The binding site on this GreA/GreB C-terminal domain-containing protein from Oceanospirillales posed a problem of mixed chemistry. Its largely helical surface interspersed alanines, leucines and isoleucines with histidines, glutamines and charged groups, so a partner had to cover nonpolar patches while accommodating their polar neighbours. The starting binder had 65 residues and presented two helices. Nothing was tested at the bench; all structures and effects on binding were computed.

Target sequence: MNKHALKDALLAALDAEINAALSSASTAHATASDANNKPENKYDTLALEAAYLAHGQSERILELQQRRIQLARWPIPVIEQDDVIRLGACITLIADDDTERTVFIAPVGGHQIESHGIKILVVSPDTPLAKVLIGKSLDDEAALTLSGRKQNWQITDIN

Starting binder: SNEADRTRREALRAAFKARYEAAQERFRDLIKEADDPADREVLKQTLQFFKEIFENQLKEIDKLQ

The two are predicted to dock like this:
Amino acid sequence: MNKHALKDALLAALDAEINAALSSASTAHATASDANNKPENKYDTLALEAAYLAHGQSERILELQQRRIQLARWPIPVIEQDDVIRLGACITLIADDDTERTVFIAPVGGHQIESHGIKILVVSPDTPLAKVLIGKSLDDEAALTLSGRKQNWQITDIN
Amino acid sequence: SNEADRTRREALRAAFKARYEAAQERFRDLIKEADDPADREVLKQTLQFFKEIFENQLKEIDKLQ
Repeated sequence: MNKHALKDALLAALDAEINAALSSASTAHATASDANNKPENKYDTLALEAAYLAHGQSERILELQQRRIQLARWPIPVIEQDDVIRLGACITLIADDDTERTVFIAPVGGHQIESHGIKILVVSPDTPLAKVLIGKSLDDEAALTLSGRKQNWQITDIN
Repeated sequence: SNEADRTRREALRAAFKARYEAAQERFRDLIKEADDPADREVLKQTLQFFKEIFENQLKEIDKLQ
């Protein structure tokens, strides 16, 4: 697994979220700039409501930008097969039914990305899934819920 | 306009100003943290967009007279 490609894909996913939030904020700003709203109740104007929405979107954009900068500056650690799982590990898990999942522990999570036809679940270290995995070693087992099923998973690769 | 309307307008201005100033401070910090000049430029453009939103909010409040 090329972890630099995974980081780049995650940055692209954050950029898509930021662009979507900017587009929503631009639409709300354009509506707020429309001067043709003059209702009887002046505090219920569509323009004033749109101005509040555009301002709320600015807080989401700031949060996404903060995550983007944090991730962009994060150096990917070198992790060996004999290391314990920690921040920066990309882990392959195999269940008893031969279902295979890949998990990447990164500073920013909550995404699923695809690399070379493989779906990778990206989680941050403070998530329940990451907390179960952190500290485990190659060949250890963990009881995890992945793909909607609680199963026993064996750690078959760490990189 | 009467005193109640003026008080409502002043409260709205204060709320929007406080939120804009908080956002401005956070963007300035992010610009300092960004290593890539392209990332810094995107942040500066986004802050300029937020300034335009704030200025429009003040204009909309003035229309409530």

## Round 1: D39S

The D39S change was predicted to hurt binding. In the binder's second helix, D39 had formed a salt bridge with target R68 and rested against I69. With serine there, no reliable binding pose emerged, plausibly because a short, neutral side chain could not replace the charge pair. The starting design remained the running best.

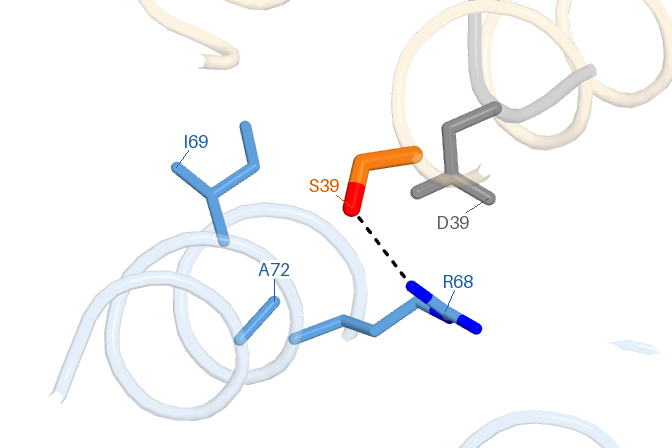
D39S near target R68, I69 and A72, with the old side chain gray, the new one orange and target residues blue. These views use one predicted model apiece and draw its polar contacts as dashes; the discussion ignores those that don't recur across predictions.

## Round 2: A23T

For A23T, the model expected binding to rise sharply. This first-helix alanine had only grazed target L62, whereas threonine hydrogen-bonded to H55 and packed against S58. Its hydroxyl and methyl groups apparently suited this partly polar spot. Elsewhere, binder R9 gained a salt bridge with target D44, and binder N56 lost its hold on H29 and S33. A23T was carried forward.

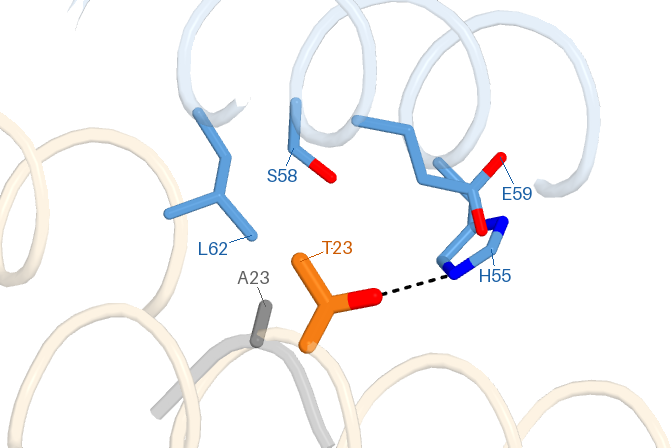
A23T with target H55, S58, E59 and L62.

## Round 3: F27L, E33D, F50R

All told, the F27L, E33D and F50R variant was predicted to bind far more weakly. Binder F27 had covered target I61 and L62, E33 had made a backbone hydrogen bond with R73, and F50 had lain against A25, Q57, S58 and I61. The variant could not be placed with confidence and was dropped. Burying arginine's charge was a plausible cost, though no edit was isolated.

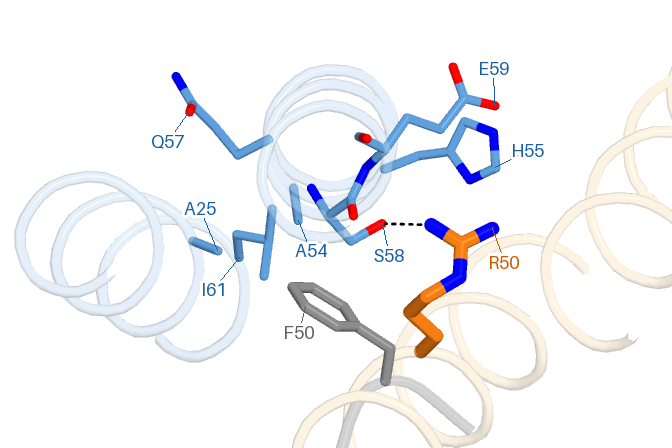
F50R amid target A25, Q57, S58 and I61.

## Round 4: F49E, F50K, E60F

With F49E, F50K and E60F in place, predicted binding fell steeply. Binder F49 had packed against target L22, A25 and S26, beside the patch covered by F50, while E60 had touched N36. No dependable pose remained, and the edits were discarded. Replacing adjacent aromatic rings with charges probably removed nonpolar cover, although E60F may have contributed.

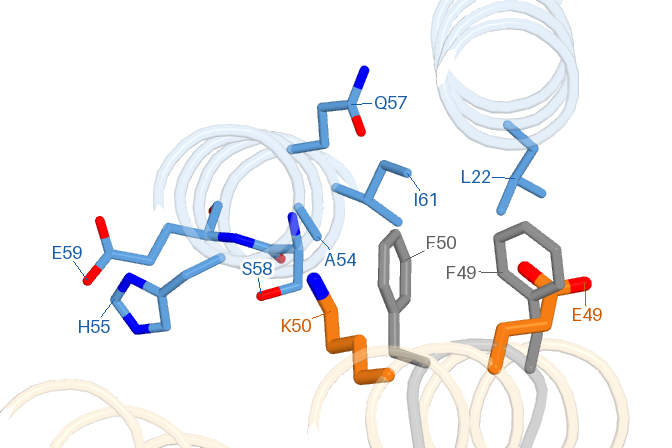
F50K and F49E laid onto the earlier design's pose, near target L22, Q57, S58 and I61.

## Round 5: L12K, A34V, L43F

Relative to the running best, L12K, A34V and L43F made the modelled interaction much weaker. Binder K12 kept leucine's contacts with target L48 and Y52, F43 still met Q65 and I69, and V34 in the loop reached I69 more fully than alanine had. Contacts elsewhere were both gained and lost, leaving so large a decline unexplained. None was kept.

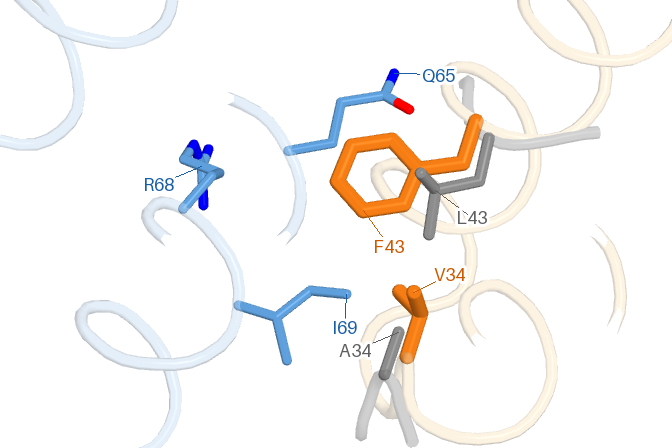
L43F and A34V beside target Q65, R68 and I69.

## Round 6: F49L

Applied to this binder, F49L was predicted to be highly detrimental. Phenylalanine had spanned target L22, A25 and S26; leucine yielded no trustworthy pose. Hydrophobicity alone seemed insufficient, suggesting that the ring's reach or flat face mattered. F49 stayed.

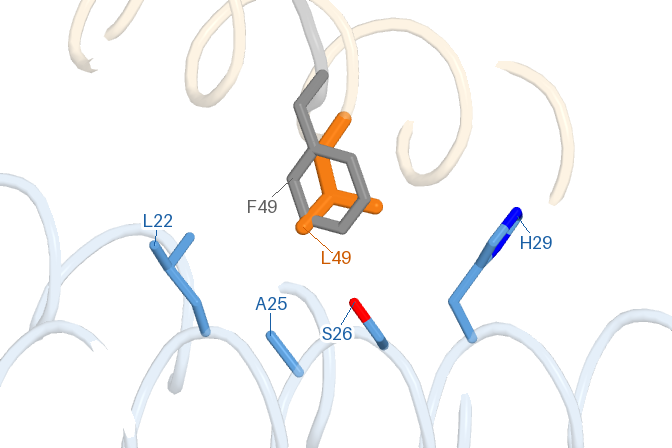
F49L with target L22, A25, S26 and H29.

## Round 7: F50W

The F50W change was predicted to hurt binding severely. Tryptophan preserved aromatic character, yet the model could no longer settle on a pose. The space that phenylalanine occupied among target A25, Q57, S58 and I61 was probably ill shaped for the larger indole. F50 was retained.

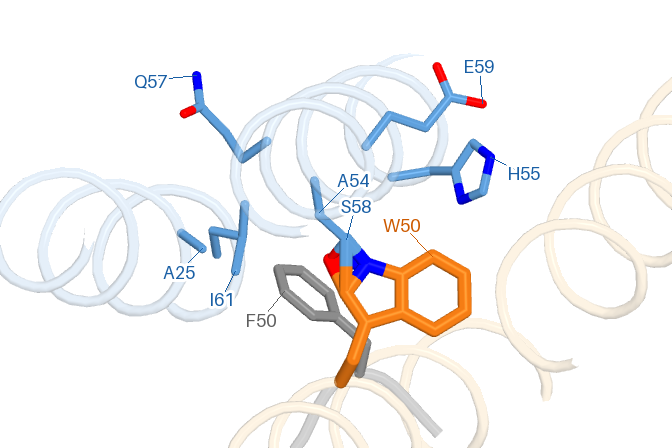
F50W among target A25, Q57, S58 and I61.

## Round 8: N56E

For N56E, the model expected binding to rise. Asparagine in the second helix had scarcely reached target H29, but the longer glutamate packed against it, suggesting that reach helped. Binder Y20, L30 and F54 also gained contacts, while R9, F16 and R19 lost some. N56E joined the running best.

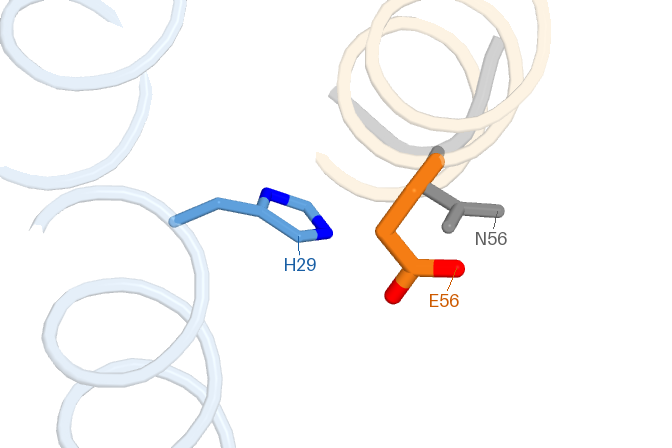
N56E beside target H29.

## Round 9: I53S

All told, the I53S variant was predicted to bind much more weakly. Binder I53 had packed against target H29; serine still touched it and added a hydrogen bond. That bond apparently could not repay the loss of nonpolar bulk, and binder F49 also slipped from target L22. Isoleucine stayed.

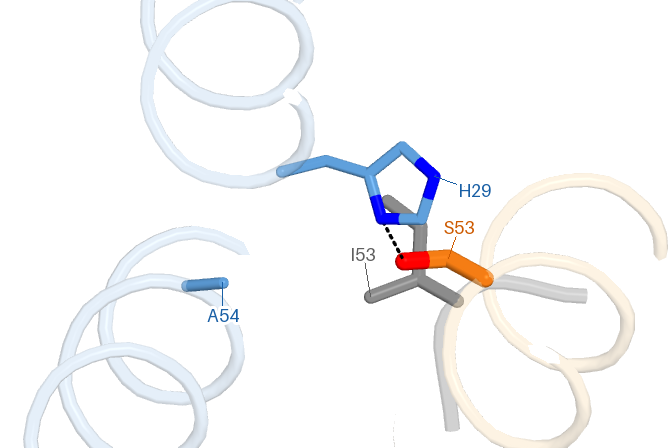
I53S near target H29 and A54.

## Round 10: Y20T, E33Y, L43V

With Y20T, E33Y and L43V in place, predicted binding rose. Binder T20 hydrogen-bonded to target H55, replacing tyrosine's packing there and its bond to the A51 backbone. Y33 lay against I69 and R73, which glutamate had only brushed, and made a backbone hydrogen bond with R73. V43 largely withdrew from Q65 and I69. Aromatic rings stack well on arginine, but the credit could not be divided. All three were carried forward.

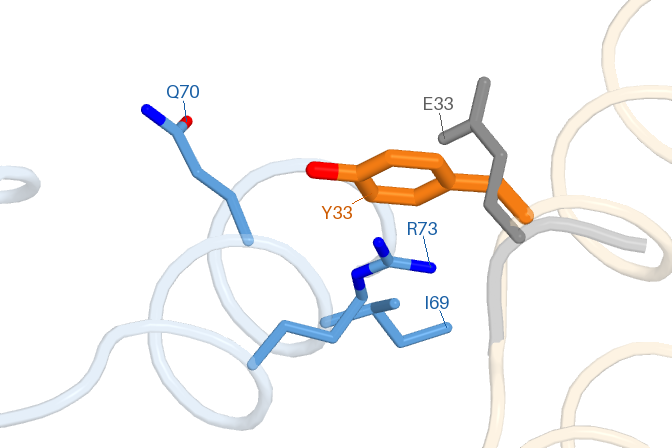
E33Y with target I69, Q70 and R73.

## Round 11: F27H, F50M, I53T

Relative to the running best, F27H, F50M and I53T made the predicted interaction far weaker. Binder H27 still met target L62, and T53 still met H29, but both were more polar than their predecessors. M50 kept S58 and I61 while losing A25 and Q57. Thinner nonpolar cover was a likely shared cause, and the set was dropped.

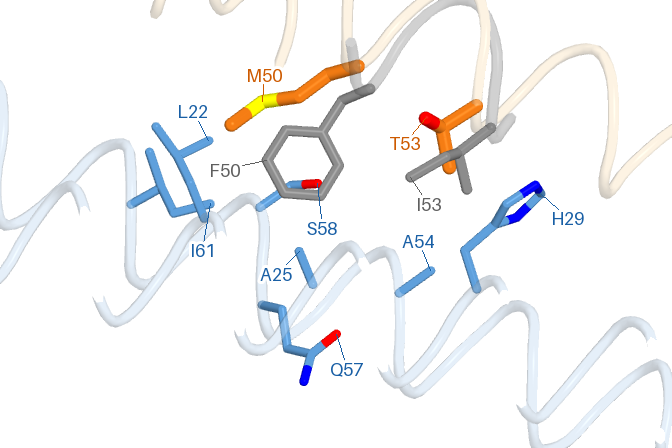
F50M and I53T near target A25, H29, S58 and I61.

## Round 12: E56W

Applied to this binder, E56W was predicted to be roughly neutral. Glutamate had by now both packed against target H29 and hydrogen-bonded to it. Tryptophan gave up the bond but spread across H29, A32 and S33, apparently an even exchange. E56 remained.

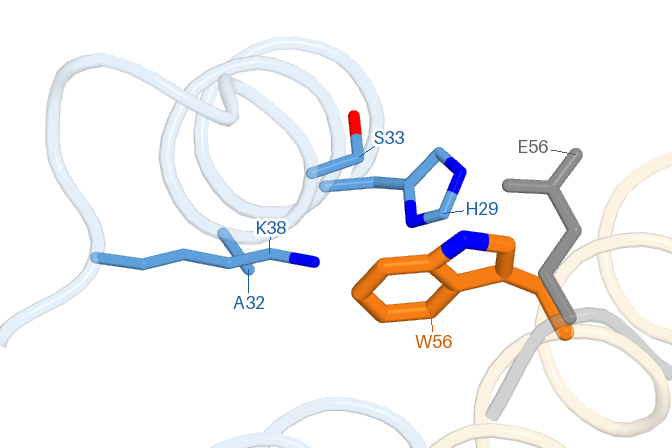
E56W with target H29, A32 and S33.

## Round 13: L12Y

The L12Y change was about neutral for predicted binding. Tyrosine in the first helix kept leucine's contact with target L48 and added Y52. The position seemed to have room for a ring without rewarding it, so L12 stayed.

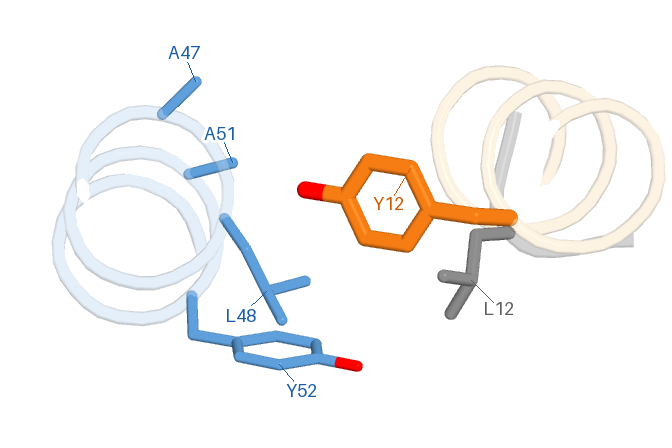
L12Y near target L48 and Y52.

## Round 14: R19K

For R19K, the model expected binding to hold. Lysine lost arginine's salt bridge with target E59 but still packed against H55, adding a backbone hydrogen bond. Meanwhile, another hydrogen bond to H55 passed from binder T20 to T23. The salt bridge appeared replaceable; the running best was unchanged.

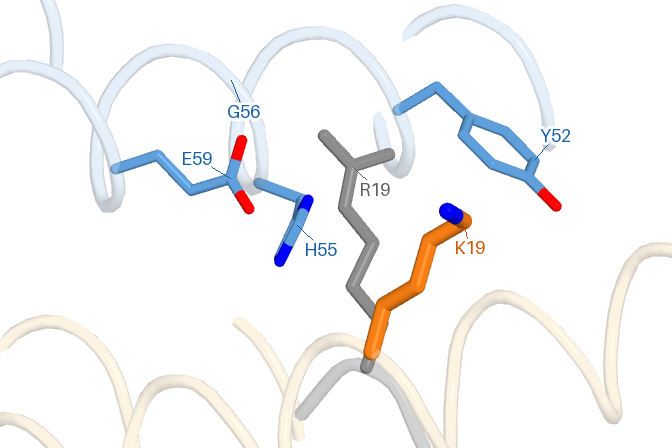
R19K beside target H55 and E59.

## Round 15: R26H

All told, the R26H variant was predicted to bind about as well. Both side chains leaned on target L62 from the first helix, suggesting that this contact did not need arginine's length or charge. R26 was kept.

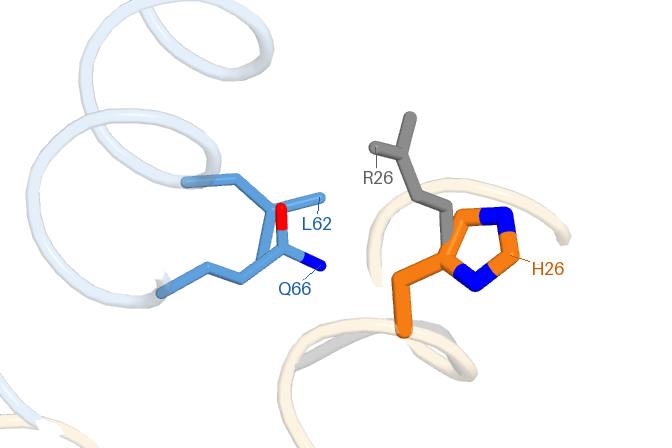
R26H near target L62 and Q66.

## Round 16: L64F

With L64F in place, predicted binding stayed level. Near the binder's C-terminus, leucine had touched target D44, and phenylalanine extended to K42 and Y43 as well. Extra contact at this polar margin seemed worth little, and L64 stayed.

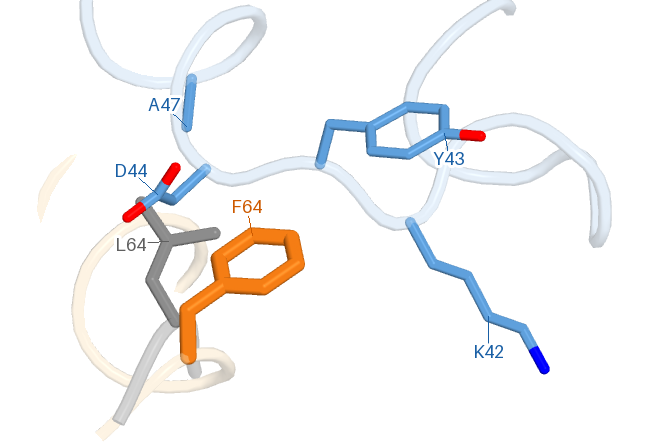
L64F with target K42, Y43 and D44.

## Round 17: Y33F, F49R, E56D

Relative to the running best, Y33F, F49R and E56D made the modelled interaction weaker. Binder F33 still covered target I69 and R73 but lost the backbone hydrogen bond, while D56 preserved the H29 contacts. R49 traded packing against L22, A25 and S26 for a hydrogen bond to S26. Given round 6, losing F49 was the likeliest cause, though unproven. The edits were dropped.

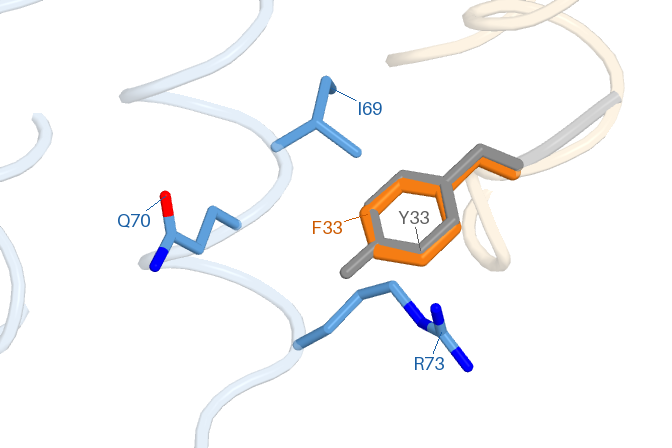
Y33F beside target I69, Q70 and R73.

## Round 18: F16Y, R26Q, Y33V

Applied together, F16Y, R26Q and Y33V were predicted to be about neutral. Binder Y16 hydrogen-bonded to the target's A51 backbone and shifted its packing from H55 to Y52, while Q26 still touched L62. V33 kept the backbone bond with R73 but lost the packing there and on I69. Gains and losses may have cancelled, and none was adopted.

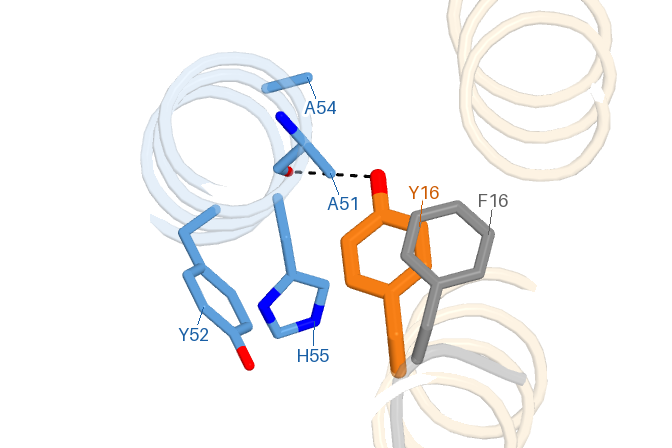
F16Y near target A51, Y52 and H55.

## What the site favored

The best design overall came from round 10 and carried Y20T, A23T, E33Y, L43V and N56E. It had a confidently modelled interface and was predicted to bind far better than the start.

Final binder: SNEADRTRREALRAAFKARTEATQERFRDLIKYADDPADREVVKQTLQFFKEIFEEQLKEIDKLQ

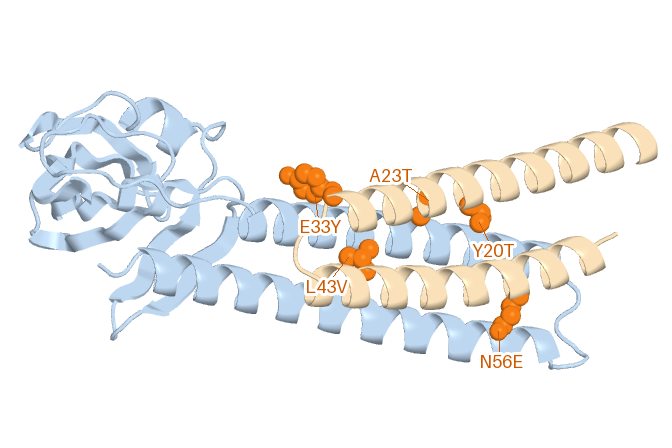
The final complex, with the target pale blue, the binder pale orange and side chains that differ from the start as orange spheres.

The predictions favored a closely fitted nonpolar core on the binder's second helix: phenylalanine at 49 over target L22, A25 and S26, phenylalanine at 50 against A25, S58 and I61, and isoleucine at 53 against H29. Around it, they favored aspartate at 39 for target R68 and a side chain at 56 that engaged H29, with glutamate and tryptophan serving similarly.

On the first helix, the model preferred a small hydroxyl-bearing residue near target H55. Threonine at 23 brought the largest predicted gain, although T20 held that hydrogen bond in the final design. Tyrosine at binder position 33 covered target I69 and R73 but was not shown to be essential. Binder positions 19, 26 and 64 accepted the substitutes tried, and 12 accepted tyrosine.

The predictions argued against removing the charge at 39, shrinking F49, enlarging F50, or putting polar or charged groups into the core, even where they offered a new hydrogen bond.